Target, a DUF2190 family protein: MTFLRQDGDLISAPFGGNVINRGQLVTVDAAGNAKAAEAGAKPFLGVAMENTGGLIKNEVRVYRTGVFQLAIDAVAAADLGKAVAIATSDKVTTTVSGTAPAIGQIVEVIDNKTVGVRLS

Starting nanobody, numbered sequentially along the chain: ELQLVESGGGLVQAGGSLTVSCAASGRTSSILVMAWSRQAPGKERELVAGINTGGSTKYADTVKGRFTISRDNAKNTLYLQMNSLKPEDTAMYYCAAEILDPENGFFVDDYWGQGTQVTVSG

Backbone model:
């Protein structure tokens, strides 16, 4: 029987002692814990709402949806709509492949190094 | 920036009472949660009590029934009333706040005060 367990736009996930800073792209490590993202094909979880190890929790809140301002090495107005993959924990790239899967699309070109990315 | 300043700590006899206060100033309109945590020498910091903007409270099991968290929103002041104090309540008590980032409204940060010492003798 299927039922709602969480909202799904914002989730709480265990981080297993990993250090994550707010605004970082978050993936899941081999132990099933949230961690700050690296380039590659690890499962993408979302964008961290908060730093790990804060007020109360052994979990970190992570946004699954929304439009986030992210760094990019180079972008032009014509890149609007392009898919992006993880480059670093706070940077994306338009170089998408099977080993660098898309995590969202450019919905805003803010300047030549900054984009708004809608998470998919 | 948000500033948190604790006061009211001191020496008290076992079984006694004490109120500690935390004055918040700066970006107080963005506070989502305020809380008291404590740390005794050689121990890990522990959450004592928290209160959200809706007034819902939460307490550590070790203090339930003895401690009461409250706040005065008009004065941006958080209180912890501590009754039936025990020597094991001896610790540095820290005020903390979870604050919404005013620039984008989606991220939160934690802010901490300097602490106020509570010593329970006897």
């Amino acid at each position: 029987m299927t039922f709602l367990r969480q909202d799904g736009d914002l989730i709480s996930a265990p981080f297993g002692g990993n250090v994550i800073n707010r605004g970082q792209l978050v993936t899941v490590d081999a132990a099933g814990n949230a961690k700050a993202a690296e380039a590659g094909a690890k499962p993408f979880l979302g964008v961290a709402m908060e730093n790990t190890g804060g007020l109360i929790k052994n979990e970190v809140r992570v946004y699954r949806t929304g439009v986030f301002q992210l760094a990019i090495d180079a972008v032009a107005a014509a890149d609007l709509g392009k898919a992006v993959a993880i480059a670093t924990s706070d940077k994306v790239t338009t170089t998408v492949s099977g080993t660098a899967p898309a995590i969202g699309q450019i919905v805003e070109v803010i300047d030549n190094k900054t984009v708004g990315v809608r998470l998919s | 920036e948000l500033q948190l300043v604790e006061s009211g700590g001191g020496l008290v006899q076992a079984g006694g009472s004490l109120t500690v206060s935390c004055a918040a100033s700066g970006r107080t309109s963005s506070i989502l949660v305020m809380a008291w945590s404590r740390q005794a020498p050689g121990k890990e910091r522990e959450l004592v009590a928290g209160i959200n903007t809706g007034g819902s409270t939460k307490y550590a099991d070790t203090v339930k029934g003895r401690f009461t968290i409250s706040r005065d929103n008009a004065k941006n002041t958080l209180y912890l009333q501590m009754n039936s104090l025990k020597p094991e309540d001896t610790a540095m008590y820290y005020c903390a706040a979870e604050i919404l980032d005013p620039e984008n409204g989606f991220f939160v940060d934690d802010y901490w005060g300097q602490g106020t010492q509570v010593t329970v003798s006897g």

Every structure and every effect on binding described here comes from computation, not from experiment.

## Step 1: Leu100 and Phe106

Problem: What happens when the binder's CDR3 loop receives p.Leu100Pro and p.Phe106Glu together?

Solution: The variant underperforms in silico. In the starting design, Leu100 has no lasting contact, while Phe106 rests against target Tyr63 and makes a backbone hydrogen bond to it. The variant cannot be placed reliably, so we cannot tell whether the rigid proline or the acid replacing a ring is responsible.

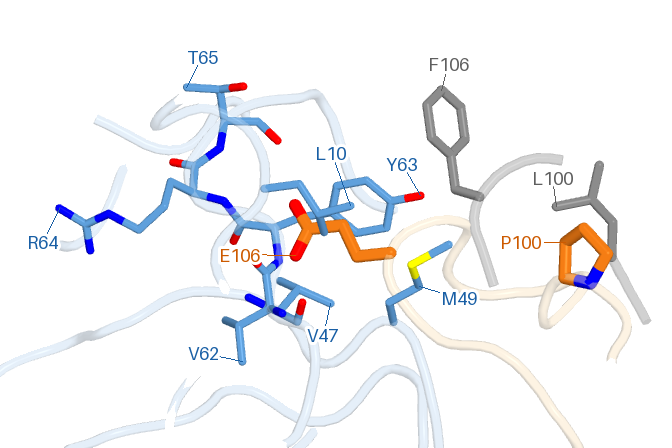
Edits p.Leu100Pro and p.Phe106Glu are overlaid on the earlier pose near target Val47, Met49 and Tyr63, with old side chains gray, new ones orange and target residues blue. Dashes in these pictures mark polar contacts in a single prediction; the text counts only contacts that most of the models share.

## Step 2: Asp110

Problem: The starting design remains the parent, our best so far. How does it respond to p.Asp110Asn in CDR3?

Solution: The modelled interaction gets weaker. Binder Asp110 lies against target Gly54 and hydrogen-bonds to the backbone of target Leu55. Asparagine has a similar shape yet yields no dependable pose, suggesting that the carboxylate matters.

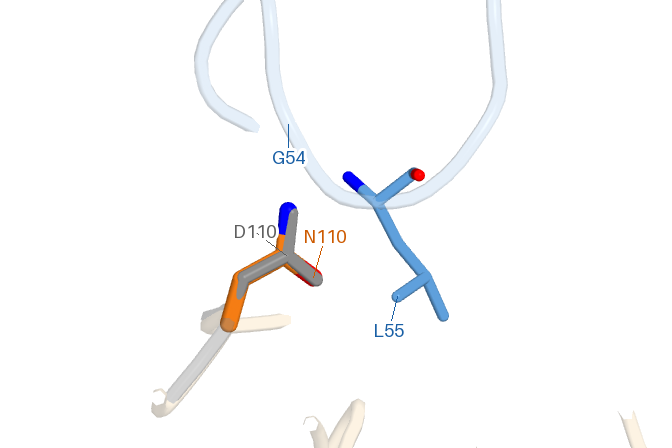
Edit p.Asp110Asn is overlaid on the earlier pose beside target Gly54 and Leu55.

## Step 3: Asp101

Problem: What about removing another CDR3 acid, with p.Asp101Ala?

Solution: This edit is expected to enhance affinity and is carried forward. Asp101 forms a salt bridge with target Arg22, which alanine only grazes. Binder Glu103 now bridges to that arginine, and framework Glu44 meets target Lys57, although binder Asp110 comes near the like-charged target Glu50. The acid at 101 may be dispensable because a neighbour can take over.

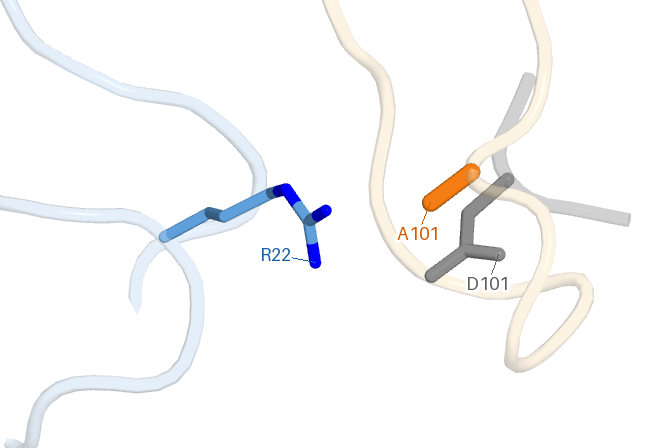
Edit p.Asp101Ala is shown with target Arg22.

## Step 4: Phe106 and Asp110

Problem: How does the Ala101 parent fare with p.Phe106Arg and p.Asp110Asn?

Solution: The predicted loss is large. The parent's Phe106 engages target Tyr63, and its Asp110 engages target Gly54 and Leu55. With both replaced, no trustworthy pose emerges, and this pair alone cannot show how the cost is shared.

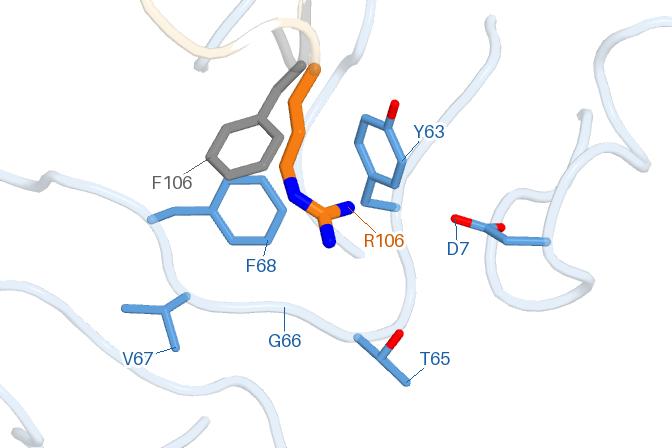
Edit p.Phe106Arg appears among target Asp7, Tyr63, Val67 and Phe68.

## Step 5: Phe106

Problem: What does p.Phe106Arg do by itself?

Solution: It is predicted to destabilize the complex greatly. A flat ring against target Tyr63 becomes a flexible, charged chain, and the binder's placement turns uncertain. In this parent, arginine is enough to produce a large loss without any edit at 110.

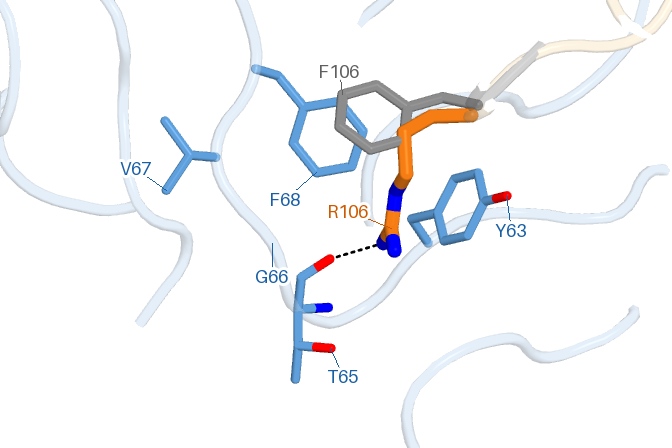
Edit p.Phe106Arg is drawn with target Tyr63, Val67 and Phe68.

## Step 6: Phe106 again

Problem: Suppose p.Phe106Ala trims the side chain to a methyl group. What follows?

Solution: Predicted binding is essentially unchanged, and the parent stays. Alanine keeps both the packing and the backbone hydrogen bond with target Tyr63. A backbone bond needs no particular side chain, which may be why the ring can go at little cost.

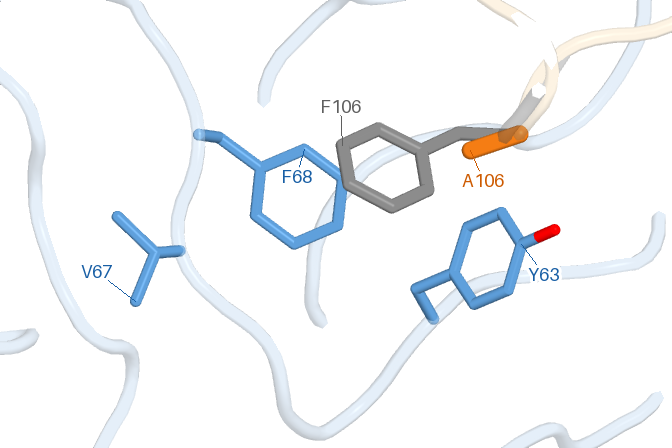
Edit p.Phe106Ala sits beside target Tyr63, Val67 and Phe68.

## Step 7: Glu103 and Phe106

Problem: What do you expect from combining p.Glu103Asp with p.Phe106Arg in CDR3?

Solution: The pair far outperforms the parent in silico, and both edits are kept. The shorter Asp103 preserves the salt bridge to target Arg22. Arg106 retains the contacts with target Tyr63 and also reaches target Phe68. Elsewhere, binder Val33 gains target Leu4, and binder Phe107 gains target Tyr63.

Only Asp103 separates this variant from that of step 5. Perhaps the shorter acid holds the loop in a way that accommodates arginine, but we have not seen what it does without Arg106.

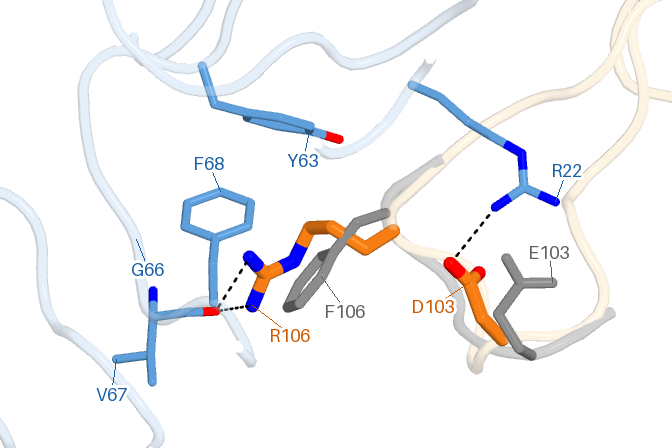
Edits p.Glu103Asp and p.Phe106Arg are shown with target Arg22, Tyr63 and Phe68.

## Step 8: Gly105 and Arg106

Problem: The parent now carries Ala101, Asp103 and Arg106. How do the adjacent edits p.Gly105Gln and p.Arg106Ile affect it?

Solution: They are expected to reduce affinity. Gly105 brushes target Arg5, whereas glutamine finds no steady partner. Isoleucine keeps the contacts with target Tyr63 and Phe68, and framework Leu47 picks up target Met1. These contacts do not explain the loss, and either edit could contribute.

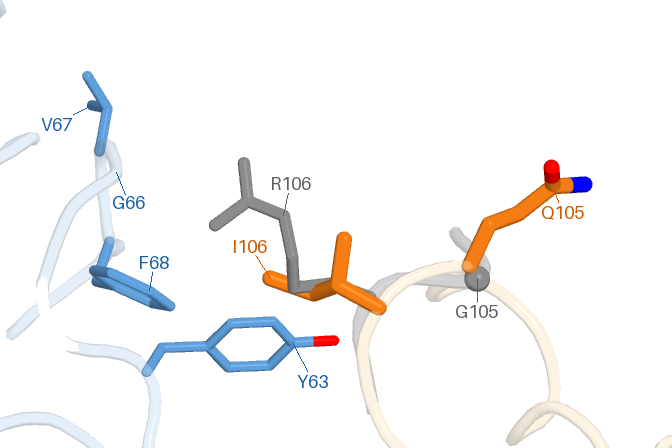
Edits p.Gly105Gln and p.Arg106Ile appear with target Tyr63, Val67 and Phe68.

## Step 9: Asp110 revisited

Problem: How does p.Asp110Asn behave in this parent?

Solution: The modelled interaction becomes much weaker. Asparagine still lies against target Gly54, but other contacts vanish: binder Val33 leaves target Leu4, binder Arg106 leaves target Phe68, and framework Arg45 loses its hydrogen bond to the backbone of target Gly53. The aspartate may help position the binder more broadly, which would also fit step 2.

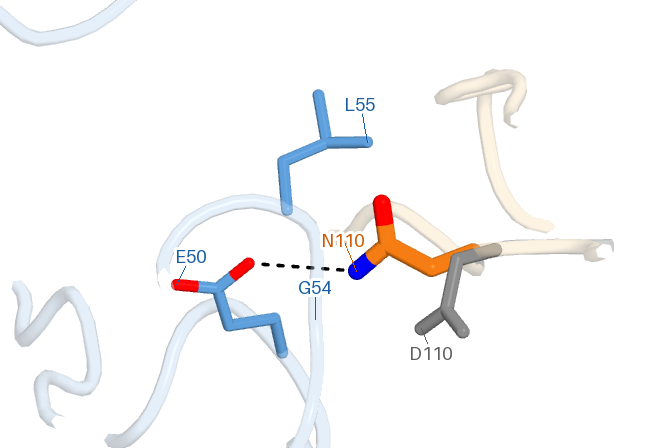
Edit p.Asp110Asn is drawn near target Glu50, Gly54 and Leu55.

## Step 10: Arg106 and Val108

Problem: What if one CDR3 side chain shrinks and another grows, through p.Arg106Ala and p.Val108Leu?

Solution: A large predicted loss follows. In the parent, Arg106 contacts target Tyr63 and Phe68, while Val108 pairs backbone to backbone with target Met49 and nestles against it and target Glu50. The variant has no reliable pose. Leucine might crowd that pairing, but its effect cannot be separated from the removal of arginine.

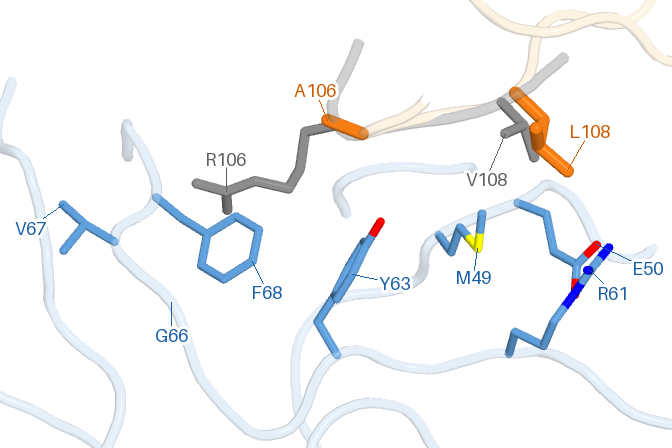
Edits p.Arg106Ala and p.Val108Leu are shown with target Met49, Glu50, Tyr63 and Phe68.

## Step 11: Gly105

Problem: Glycine is the most flexible residue and proline the most constrained. What comes of p.Gly105Pro?

Solution: The edit is predicted to stabilize the complex and joins the parent. Where glycine only skims target Arg5, Pro105 makes a backbone hydrogen bond to it. Restricting the loop plausibly holds its backbone in a suitable orientation.

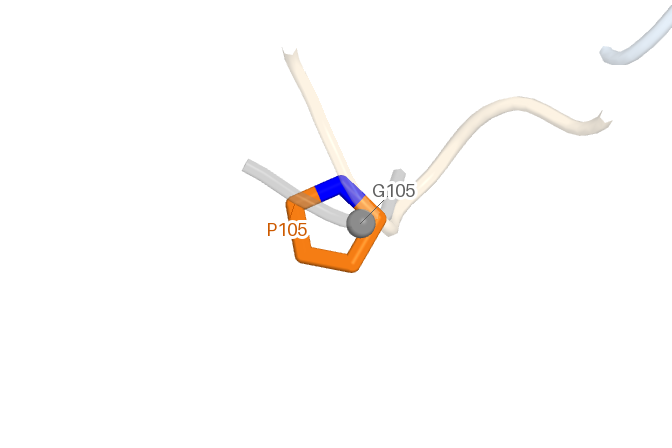
Edit p.Gly105Pro is shown with no target residue close enough to draw.

## Step 12: Leu100 and Arg106

Problem: With Pro105 in place, what is the effect of p.Leu100Pro plus p.Arg106Phe?

Solution: The variant underperforms by a wide margin in silico. In this parent, Arg106 forms a salt bridge with target Asp9, makes backbone hydrogen bonds to target Arg5 and Tyr63, and lies against target Tyr63 and Phe68. Phenylalanine keeps only the Tyr63 contacts.

Binder positions 100 and 105 also lose touch with target Arg5, although binder Asp110 regains target Gly54 and Leu55. Losing the arginine's network is a plausible cause, but Pro100 may share responsibility.

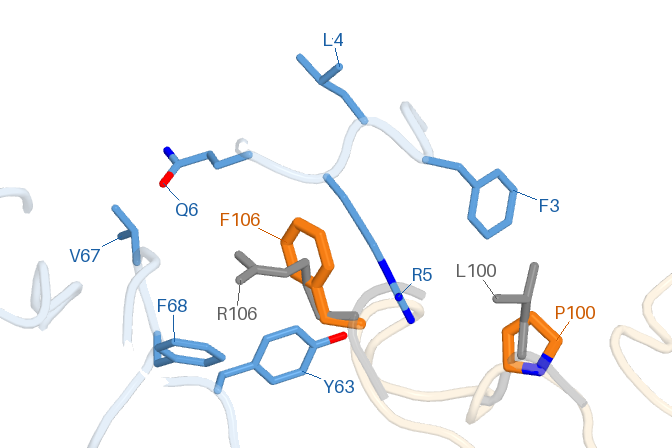
Edits p.Leu100Pro and p.Arg106Phe appear with target Phe3, Arg5, Tyr63 and Phe68.

## Step 13: Ser56

Problem: Turning to CDR2, what does a new negative charge from p.Ser56Asp do?

Solution: The modelled interaction holds about level, and the edit is not kept. Serine makes glancing contact with target Phe3, and aspartate does little more with target Thr2 and Phe3. The position seems too peripheral for this swap to matter.

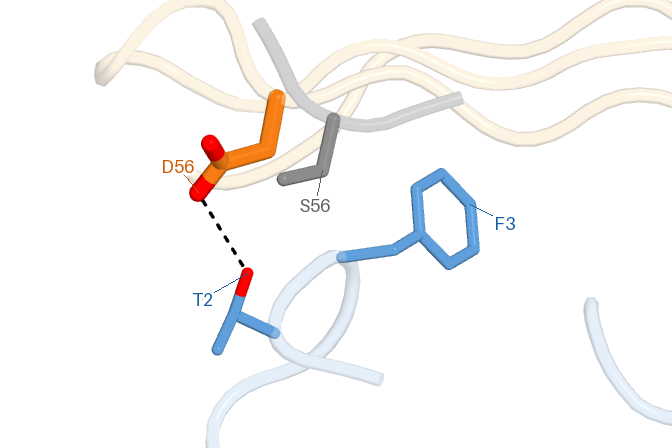
Edit p.Ser56Asp is drawn beside target Thr2 and Phe3.

## Step 14: Glu98 and Arg106

Problem: Two opposite CDR3 charges disappear with p.Glu98Leu and p.Arg106Gly. How does the design fare?

Solution: The pair is expected to reduce affinity sharply. Binder Glu98 sits near the like-charged target Glu50 but forms a salt bridge with target Arg61, and Arg106 bridges to target Asp9. Neither replacement can pair with a charge, and no convincing pose is found. Any relief from repulsion seems outweighed, though neither edit is isolated.

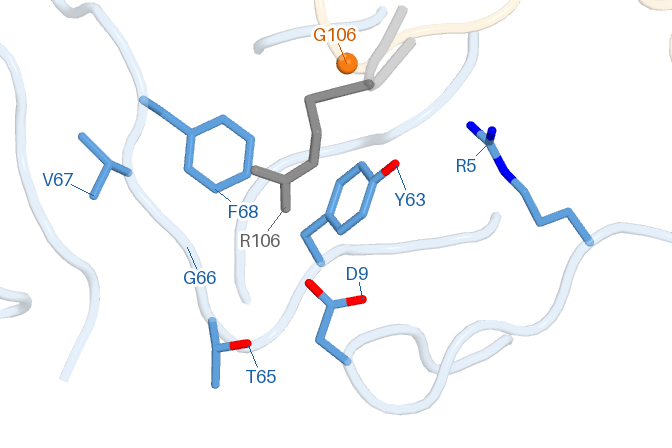
Edit p.Arg106Gly is overlaid on the earlier pose near target Arg5, Asp9, Tyr63 and Phe68.

## Step 15: Phe107

Problem: What happens when p.Phe107Asp exchanges a CDR3 ring for a small acid?

Solution: The complex is predicted to be strongly destabilized. Phe107 occupies a largely nonpolar patch formed by target Arg22, Gly23, Val47, Ala48, Met49, Tyr63 and Phe68. With aspartate, the binder cannot be placed with confidence. A short, charged group probably fails to cover this surface and is costly to remove from water.

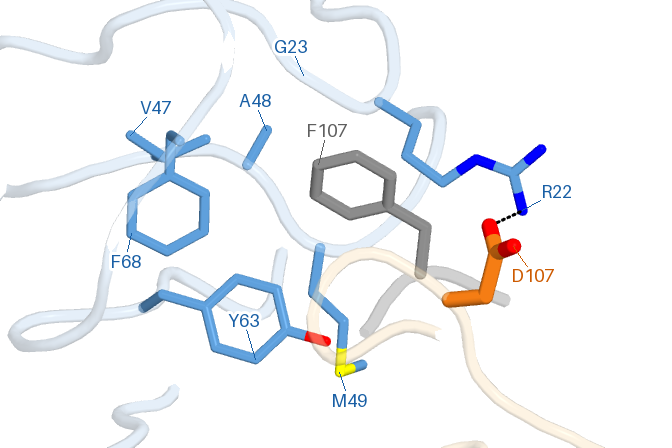
Edit p.Phe107Asp is shown among target Arg22, Val47, Met49, Tyr63 and Phe68.

## Step 16: Pro105

Problem: How does the loop respond to p.Pro105Ile?

Solution: Expected affinity stays about the same, so the parent keeps proline. Isoleucine makes the same backbone hydrogen bond to target Arg5. Its branched side chain also limits backbone freedom, so restraint may matter more than the proline ring itself.

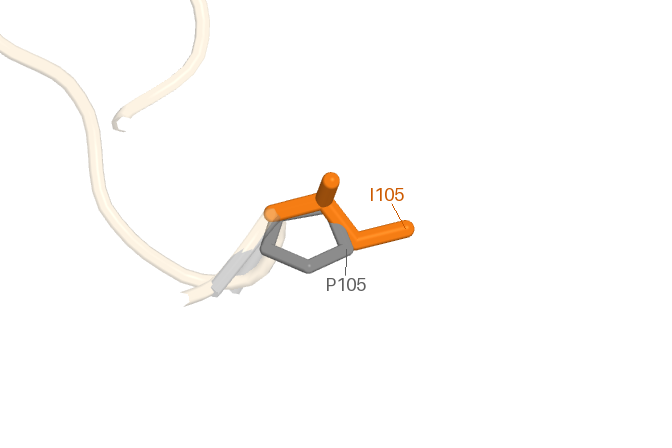
Edit p.Pro105Ile appears with no target residue near enough to include.

## Step 17: Arg106

Problem: Tyrosine offers a ring and a polar tip. What results from p.Arg106Tyr?

Solution: The result is a large predicted loss. Of arginine's contacts, tyrosine keeps only the backbone hydrogen bond to target Tyr63. Binder Pro105 also loses its bond to target Arg5, and CDR2 Asn52 its bond to the backbone of target Phe3. Arginine's salt bridge with target Asp9 may therefore help secure the target's N-terminal segment.

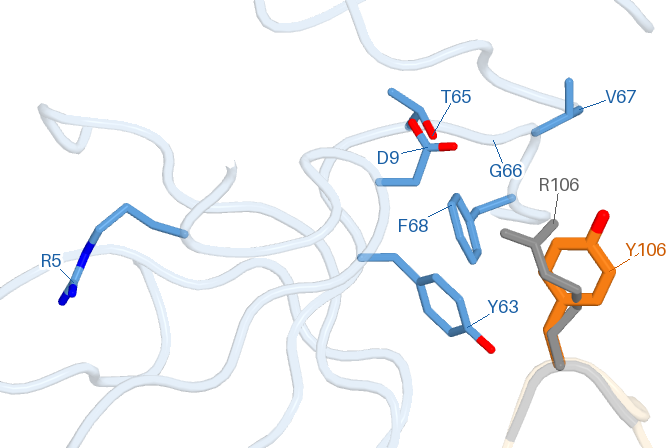
Edit p.Arg106Tyr is drawn with target Arg5, Asp9, Tyr63 and Phe68.

## What this target wants

The best design comes from step 11 and far outperforms the start in silico. It carries p.Asp101Ala, p.Glu103Asp, p.Gly105Pro and p.Phe106Arg, and its interface is modelled with confidence.

Final sequence: ELQLVESGGGLVQAGGSLTVSCAASGRTSSILVMAWSRQAPGKERELVAGINTGGSTKYADTVKGRFTISRDNAKNTLYLQMNSLKPEDTAMYYCAAEILAPDNPRFVDDYWGQGTQVTVSG

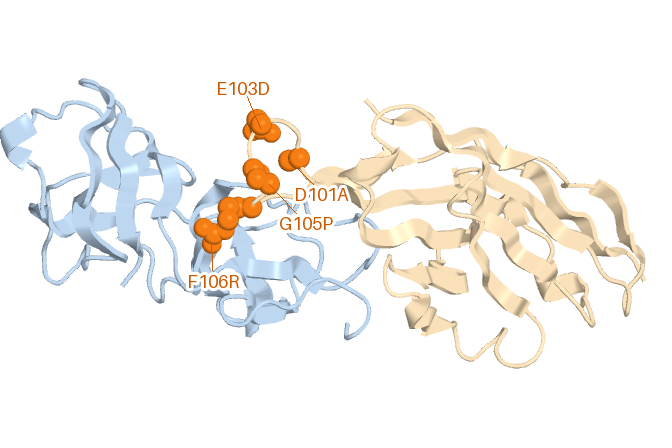
The whole final complex shows the target in pale blue, the binder in pale orange and the side chains that differ from the start as orange spheres.

The predictions favor an interface carried by CDR3. At its centre, binder Phe107 supplies a large hydrophobic group for the patch around target Val47, Met49 and Phe68, and Val108 pairs with the backbone of target Met49. Complementary charges surround it: binder Asp103 and Asp109 meet target Arg22, Glu98 meets target Arg61, and Arg106 meets target Asp9. Alanine is preferred over aspartate at binder position 101, and a restrained residue, proline or isoleucine, suits 105.

Outside CDR3, binder Val33, Leu47, Asn52 and Lys58 gather around target Phe3, binder Val33 and Trp112 cover target Leu55, and binder Glu44 pairs with target Lys57. No edit tests these positions.

The predictions argue against an acid at binder position 107, asparagine in place of Asp110, and replacing Arg106 once Asp103 is present. That arginine is favored only in context: it brings a large predicted loss alongside Glu103 and is part of a large predicted gain with Asp103, so the two are best carried together.